Supplementary Note: Stepwise Mutation of a Three-Helix Minibinder against a Fungal Acyl Carrier Protein

The target is a putative mitochondrial acyl carrier protein from Ascomycota.

Target sequence: MLSRFSSQLRFISAVRPVIPKFQPLRFYSVARPDAEKRILKVVSSFDKIQDPKKVTPTSTFANDLGLDSLDAVEVVMAIEEEFSIQIPDKDADEITSVGDAISYITKNPEAK

Starting binder sequence: MDEFEEKLVRRLRRFARAAGISPDAEIVEEGLREYEELAEYMSEEDAMRFLVKRMKERLRELKAKRAAQ

Predicted starting complex, target first:
Amino acid sequence: MLSRFSSQLRFISAVRPVIPKFQPLRFYSVARPDAEKRILKVVSSFDKIQDPKKVTPTSTFANDLGLDSLDAVEVVMAIEEEFSIQIPDKDADEITSVGDAISYITKNPEAK
Amino acid sequence: MDEFEEKLVRRLRRFARAAGISPDAEIVEEGLREYEELAEYMSEEDAMRFLVKRMKERLRELKAKRAAQ
């Protein structure tokens, strides 16, 4: 028998304070240049985009890009997948442009 | 319900809402049934893609029909 029970002493010494789950919270989830680049790629790759050159950081889905309401749903959901989030319907309704999407993503702490 | 089906239902509800149709309408239940049939003989990804395309076409037709009334 290990009389010193070194394992037990090390076990006691190995009992650490539970580290609070304060993993560093990102002060902002995605930097704006990164969000912009990724959103432009997602939108310009969308099948219904007639002219990818019209996809700019300020382009509106309807007026500038010619997307109807159903296509806009697809674009927003593609953005959700790109950043691994689910956008509430109320917020998704307000995303009507590339700029709106960039702003939402940069403010969302869950976006990755 | 599995992850693909949850994504499909969420997508169909948004489509119905965007088309001005109740999200708890028969069209959402019909879409899920059709997805399950397609998924029997193609990948879940392919079944999702085909169903979404078909449902958007169907909803565009319904929206246009209502606008003509």

All structures and all binding changes described here are computed, the latter by a model that scores predicted interfaces; none is measured.

1. The first round applies R11I, F15M, R17A and K56D to the starting design, which serves as the first parent. Arg11, Phe15 and Arg17 lie on the binder's helix 1, and Lys56 on helix 3. In the parent, Arg11 pairs with the target's Glu74 and packs against Met77; Phe15 sits against Leu70, Val73 and Glu74; Arg17 pairs with Asp93; and Lys56 pairs with Asp71 while lying along Leu70 and Glu74. On the matter of this quadruple mutant, predicted binding suffers badly, and the parent stands. The model finds no reliable placement, so there are no new contacts to read. Removing three positive charges that face target acids, one of them replaced by an acid, probably contributes, but the mutations cannot be separated.

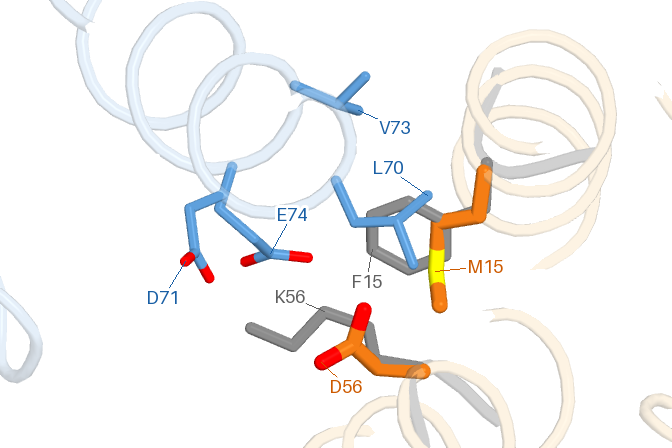
Close-up of K56D and F15M laid onto the parent's pose, with the old side chains in gray, the new ones in orange and the target's Leu70, Asp71, Val73 and Glu74 in blue. Throughout, dashed lines are the polar contacts of just the one model drawn; the text follows the consensus of the predictions, so the two can differ.

2. This round pairs K56R with R60K, both on helix 3. Lys56 has the contacts given above; Arg60 forms salt bridges with the target's Asp68 and Asp71, despite lying near the like-charged Lys48. Predicted binding of the binder after K56R and R60K is far worse than that of the parent, which is kept. Arg56 holds Asp71 but loses Leu70 and now also sits near Lys48. Lys60 keeps Asp68, drops Asp71 and gains Leu70, while Arg11 loses Glu74. Both new residues remain positive, so charge alone does not explain the size of the loss.

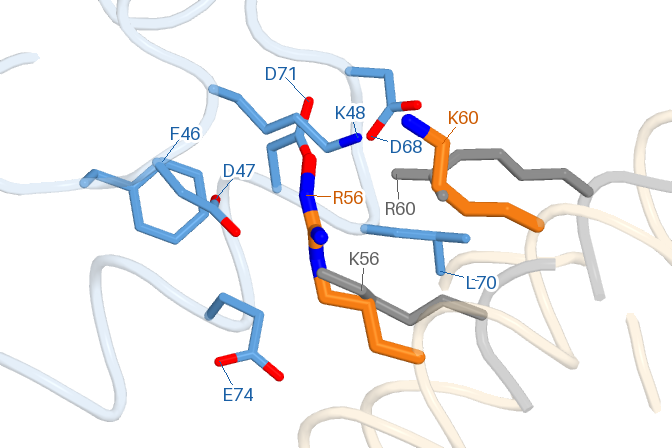
Close-up of K56R and R60K, with the target's Phe46, Asp47, Lys48, Asp68, Leu70, Asp71 and Glu74.

3. R14M is tested alone. Arg14, on helix 1, packs on the target's Val73 and Met77, forms salt bridges with Glu80 and Asp89, and hydrogen-bonds through its side chain to the backbone of Ile87. With R14M examined, the predicted call is that it reduces binding; the parent stands. Met14 keeps both greasy contacts but none of the polar ones. Arg10 takes up a hydrogen bond to the Ile87 backbone, yet gives up its packing on Met77. The likely reason is that an uncharged side chain cannot replace the two lost salt bridges.

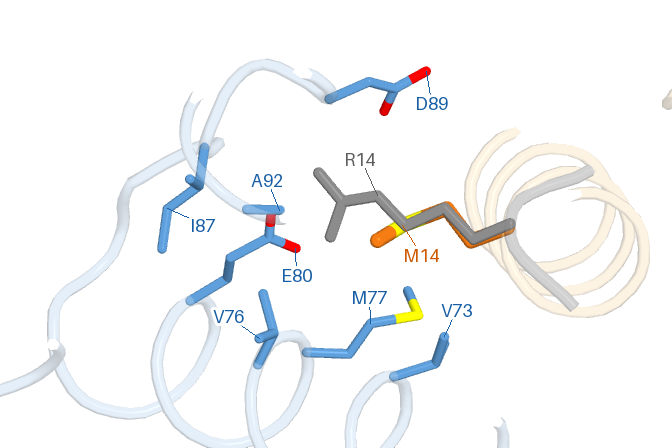
Close-up of R14M, with the target's Val73, Val76, Met77, Glu80, Ile87, Asp89 and Ala92.

4. F15L and E45Q are made together. Phe15 lies against the target's Leu70, Val73 and Glu74; Glu45, on helix 3, has no steady contact with the target. On the matter of F15L with E45Q, predicted binding improves, and the double mutant becomes the parent. Leu15 touches the same three residues, Gln45 still touches nothing steadily, and Lys56 loses its packing on Leu70. The smaller leucine evidently suffices to cover this patch, but the contacts do not show which mutation brings the gain.

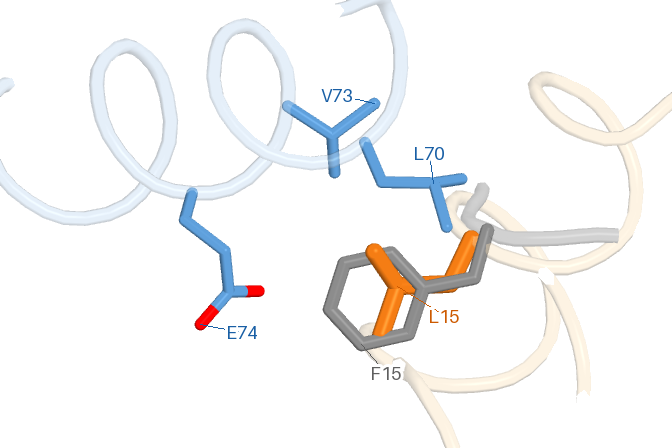
Close-up of F15L, with the target's Leu70, Val73 and Glu74.

5. L15V trims the same position further. Leu15 packs on the target's Leu70, Val73 and Glu74. Predicted binding of the binder after L15V is worse than that of the parent, which remains in place. Val15 makes only slight contact with Leu70, Val73 and Met77. Arg11 moves its salt bridge from Glu74 to Glu80, Arg49 gains one with Glu81, and Arg10 and Lys63 lose their polar contacts with Glu80 and Ser69. Valine is probably too short to fill the space that leucine fills.

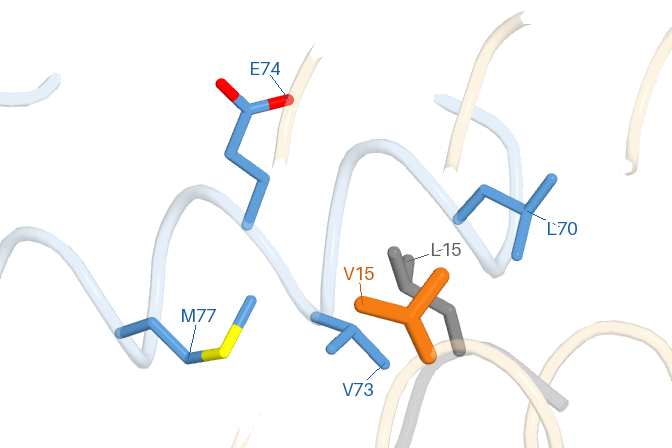
Close-up of L15V, with the target's Leu70, Val73, Glu74 and Met77.

6. Four helix 1 mutations come together: R10T, R14I, L15Y and A18F. Arg10 pairs with the target's Glu80 and packs on Met77 and Gln86; Arg14 and Leu15 have the contacts already described; Ala18 packs on Ser69 and hydrogen-bonds to it through its own backbone. With the four examined as a set, the predicted call is a large reduction in binding, and the parent stands. No dependable pose emerges, so the contacts are silent. The set removes two positive charges and puts bulky rings at positions 15 and 18, either of which could plausibly hurt.

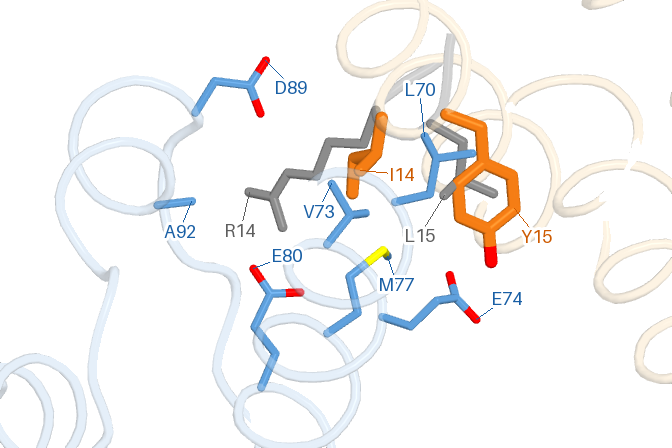
Close-up of R14I and L15Y laid onto the parent's pose, with the target's Leu70, Val73, Glu74, Met77, Glu80, Asp89 and Ala92.

7. R10I, R14E and R17K on helix 1 join R60Y on helix 3. In the parent all four arginines form salt bridges: Arg10 with the target's Glu80, Arg14 with Glu80 and Asp89, Arg17 with Asp93, and Arg60 with Asp68 and Asp71. On the matter of this set, predicted binding suffers severely, and the parent is retained. Again the model commits to no placement. A glutamate at position 14 would face target acids with like charge, a likely part of the problem, though the set does not isolate it.

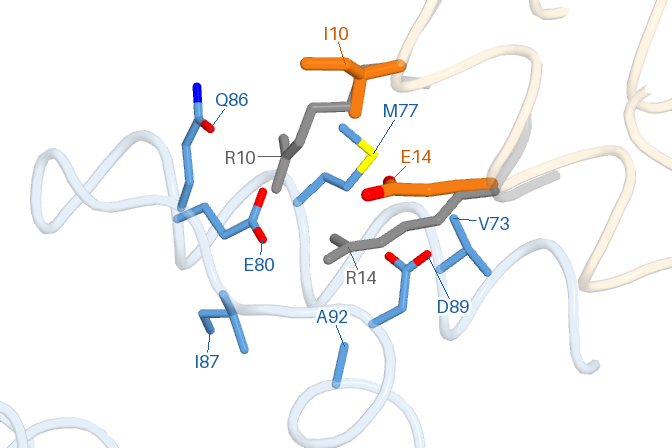
Close-up of R14E and R10I laid onto the parent's pose, with the target's Val73, Met77, Glu80, Gln86, Ile87, Asp89 and Ala92.

8. R60N is a single mutation on helix 3, where Arg60 bridges the target's Asp68 and Asp71 close to Lys48. Predicted binding of the binder after R60N is worse than that of the parent, which stays. Asn60 only grazes Asp68 and Leu70. Lys53 gains a salt bridge with Asp47, and Arg11 exchanges Glu74 for Glu80, but Arg10 loses Glu80. Asparagine is short and neutral, so it presumably cannot stand in for arginine between two aspartates.

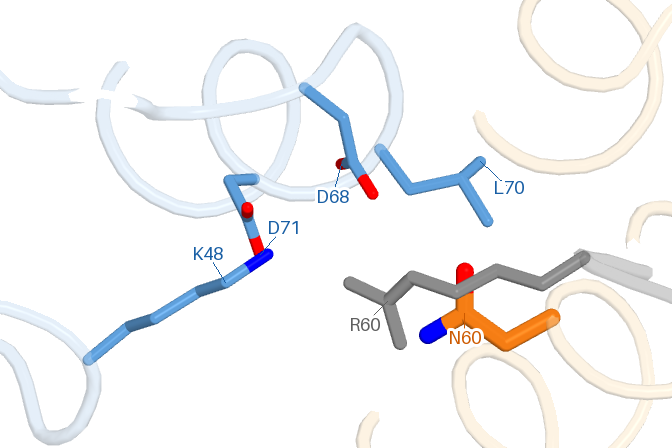
Close-up of R60N, with the target's Lys48, Asp68, Leu70 and Asp71.

9. K56N and K63L both alter helix 3. Lys56 pairs with the target's Asp71 and packs on Glu74; Lys63 hydrogen-bonds to Ser69. With K56N and K63L examined together, the predicted call is reduced binding, and the parent is unchanged. Asn56 hydrogen-bonds to Glu74 and to the backbone of Leu70, but the salt bridge with Asp71 is gone; Leu63 has only a marginal contact with Leu70. Losing positive charge beside acids is a reasonable explanation, with the two mutations unseparated.

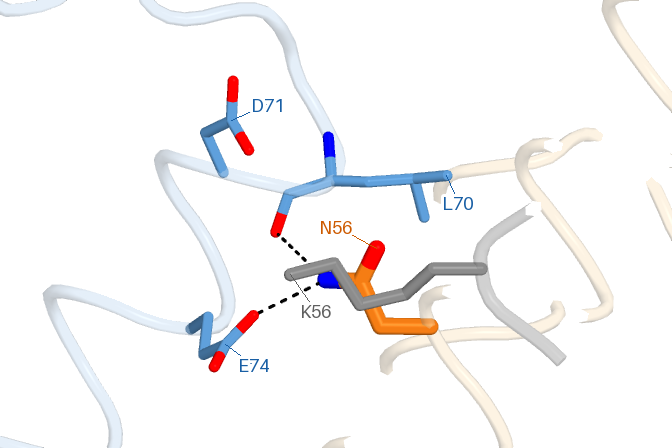
Close-up of K56N, with the target's Leu70, Asp71 and Glu74.

10. L12I, R14M and L15F on helix 1 combine with E57D on helix 3. Leu12 and Glu57 have no steady target contact; Arg14 makes its polar contacts with the target's Glu80, Asp89 and Ile87, and Leu15 packs on Leu70, Val73 and Glu74. On the matter of this combination, predicted binding suffers heavily, and the parent stands. Met14 retains only Val73, while Phe15 leaves Leu70 and reaches Met77. The loss of charge at position 14 may matter, but no single mutation can be blamed.

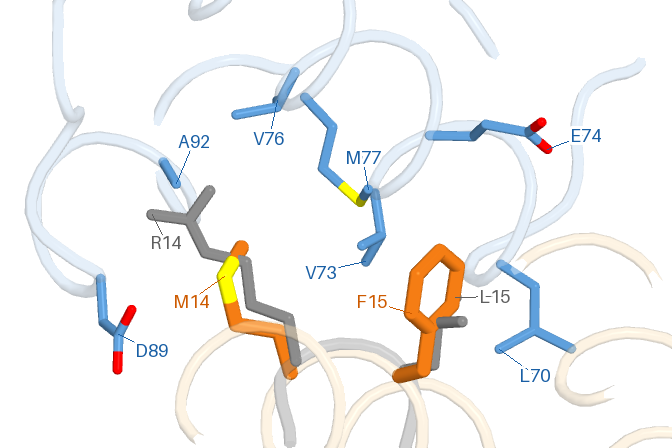
Close-up of R14M and L15F, with the target's Leu70, Val73, Glu74, Val76, Met77, Asp89 and Ala92.

11. R60K is now tested alone, at the position where arginine bridges the target's Asp68 and Asp71. Predicted binding of the binder after R60K is about on par with that of the parent, which is not replaced. Lys60 keeps both salt bridges and adds packing on Leu70. Keeping a long, positive side chain here probably accounts for the small effect.

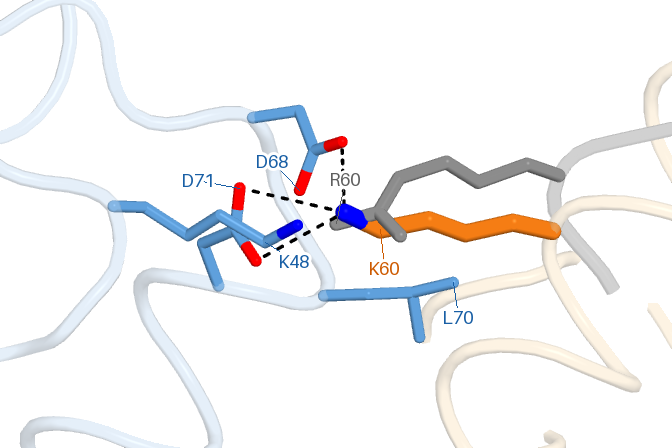
Close-up of R60K, with the target's Lys48, Asp68, Leu70 and Asp71.

12. R60H replaces the same arginine, with its two aspartate partners, by an aromatic ring. With R60H examined, the predicted call is that it reduces binding, and the parent holds. His60 hydrogen-bonds to the target's Asp68 and packs on Leu70, but neither salt bridge survives. Histidine is shorter than arginine and mostly uncharged near neutral pH, which likely makes it a weaker partner for these acids.

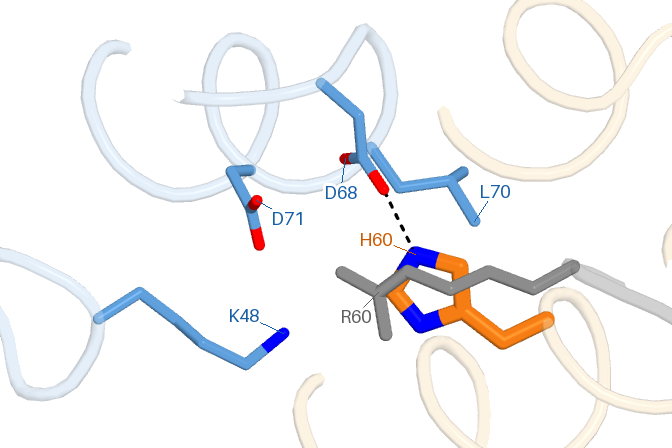
Close-up of R60H, with the target's Lys48, Asp68, Leu70 and Asp71.

13. L59I changes a helix 3 residue that only brushes the target's Leu70. On the matter of L59I, predicted binding suffers, and the parent stays. Ile59 actually packs on Leu70, so its own contact does not explain the result. Elsewhere, Ala18 loses its backbone hydrogen bond to Ser69 and Leu15 its packing on Glu74, which may be part of the cost.

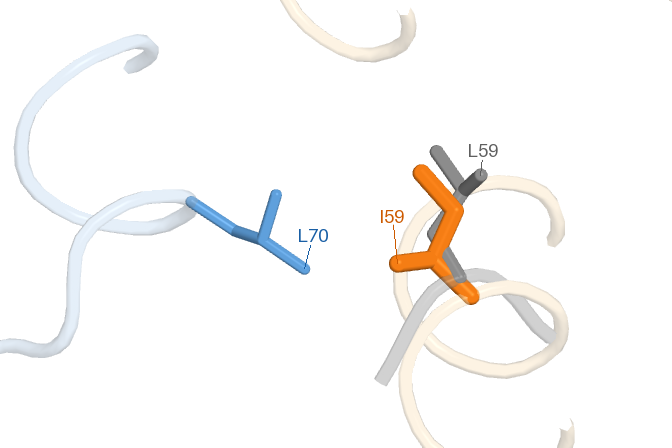
Close-up of L59I, with the target's Leu70.

14. R14L returns to Arg14, with its salt bridges to the target's Glu80 and Asp89, its bond to the Ile87 backbone and its packing on Val73 and Met77. Predicted binding of the binder after R14L is roughly on par with that of the parent, which is kept. Leu14 packs only on Asp89. Arg10, however, gains a salt bridge with Asp89, and Arg11 gains one with Glu80 in exchange for Glu74; these neighbors may compensate for the missing charge.

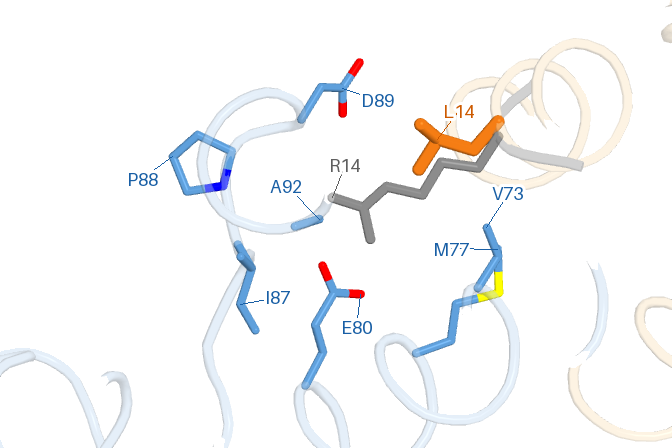
Close-up of R14L, with the target's Val73, Met77, Glu80, Ile87, Pro88, Asp89 and Ala92.

15. R14S is paired with A19G, also on helix 1. Arg14 has the contacts just listed, and Ala19 lightly touches the target's Leu70. With R14S and A19G examined, the predicted call is a large reduction in binding, and the parent remains. Ser14 keeps one hydrogen bond, to Asp89, and Gly19 touches Leu70 as lightly as before. Serine offers neither charge nor much greasy surface, and glycine tends to loosen helices; the shares are unknown.

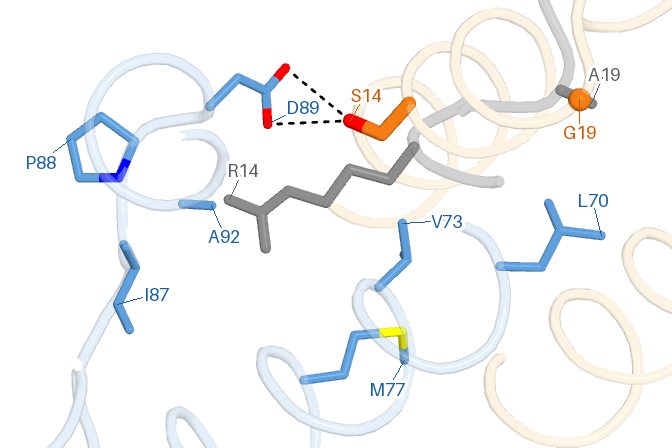
Close-up of R14S and A19G, with the target's Leu70, Val73, Met77, Ile87, Pro88, Asp89 and Ala92.

16. R10L, A18K, L59P and R60W come as a set. Arg10 pairs with the target's Glu80, Ala18 sits against Ser69, Leu59 brushes Leu70, and Arg60 bridges Asp68 and Asp71. On the matter of this set, predicted binding suffers greatly, and the parent stands. No trustworthy pose results. Proline commonly disrupts helices, and two arginines are lost, so several causes are plausible at once.

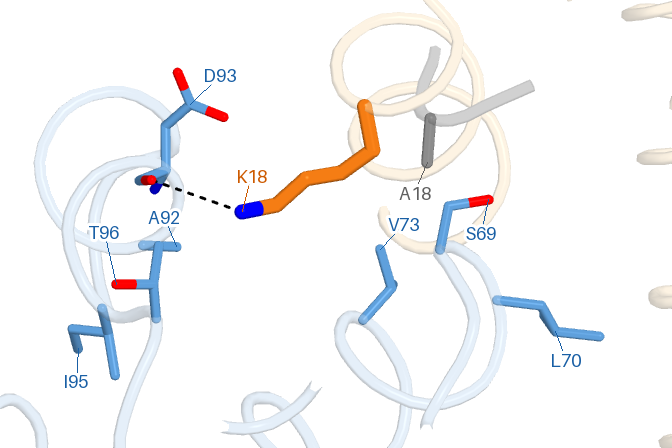
Close-up of A18K, with the target's Ser69, Leu70, Val73, Ala92, Asp93, Ile95 and Thr96.

17. L59M is a single mutation at the helix 3 residue beside the target's Leu70. Predicted binding of the binder after L59M is better than that of the parent, and the mutant takes its place. Met59 itself shows no steady contact. Arg11 trades Glu74 for Glu80 and adds a hydrogen bond to the Met77 backbone, while Arg10 trades Glu80 for a hydrogen bond to Gln86. These exchanges do not clearly explain the gain.

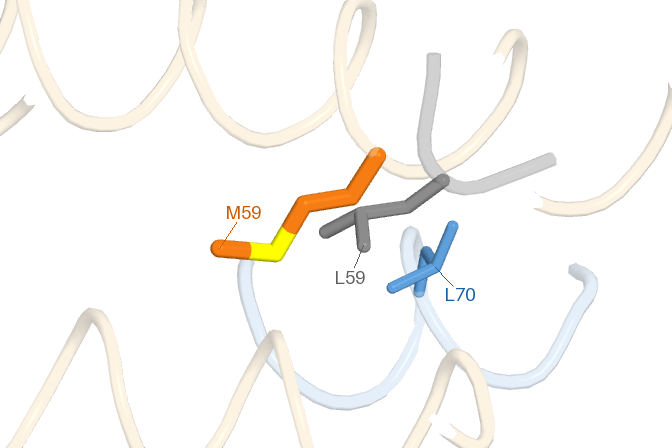
Close-up of L59M, with the target's Leu70.

18. K7D, L12I and R14M on helix 1 join E36R on helix 2. Lys7, Leu12 and Glu36 have no steady target contact; Arg14 packs on the target's Val73, pairs with Glu80 and Asp89, and bonds to the Ile87 backbone. With the four examined together, the predicted call is enhanced binding, and the set is carried forward. Asp7 hydrogen-bonds to Gln86, Met14 packs on Val73 and Met77, Met59 now packs on Leu70, and Arg10 regains Glu80. Added packing may offset the charge lost at position 14, but the gain belongs to the set.

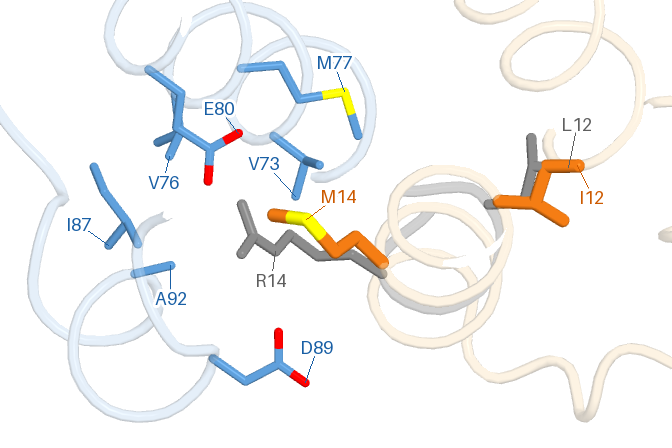
Close-up of R14M and L12I, with the target's Val73, Val76, Met77, Glu80, Ile87, Asp89 and Ala92.

This last mutant is the best design overall, predicted to bind far better than the start. It carries K7D, L12I, R14M, F15L, E36R, E45Q and L59M.

Final binder sequence: MDEFEEDLVRRIRMLARAAGISPDAEIVEEGLREYRELAEYMSEQDAMRFLVKRMKERMRELKAKRAAQ

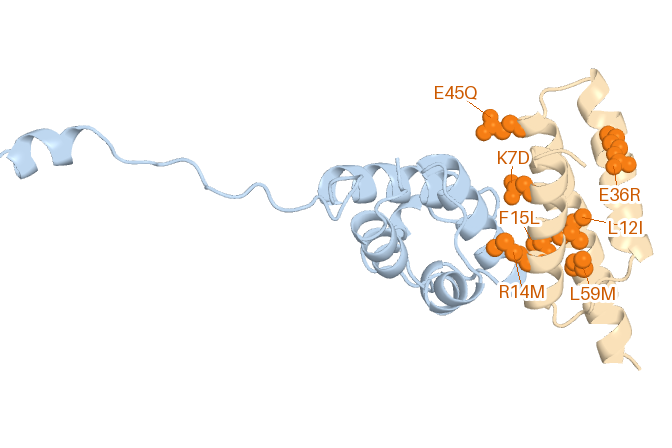
The whole final complex, with the target in pale blue, the binder in pale orange and the side chains that differ from the start as orange spheres.

What this target wants, as far as the predictions go, is a greasy strip flanked by positive charge. The strip is the target's Leu70, Val73 and Met77, and the acids around it include Asp68, Asp71, Glu74, Glu80, Glu81, Asp89 and Asp93. At position 15 the predictions favor leucine: valine alone is worse, and the larger side chains appear only in losing sets or in the weaker start. Position 60 favors a long, positive side chain, with arginine and lysine nearly equal when tested singly, and asparagine and histidine worse. Lysine at 56 and arginines at 10, 11 and 17 are best kept, though their replacements are tested only in groups. Position 14 depends on its surroundings: leucine is neutral, and methionine loses alone in the starting design but belongs to the final winning set. At 59, methionine is favored over leucine and isoleucine, for reasons the contacts leave open. Small alanine at 18 is the cautious choice beside Ser69. The predictions advise against stripping several positive charges at once, and give no support to acids at 14 or 56 or to proline at 59, although those three are never tested alone.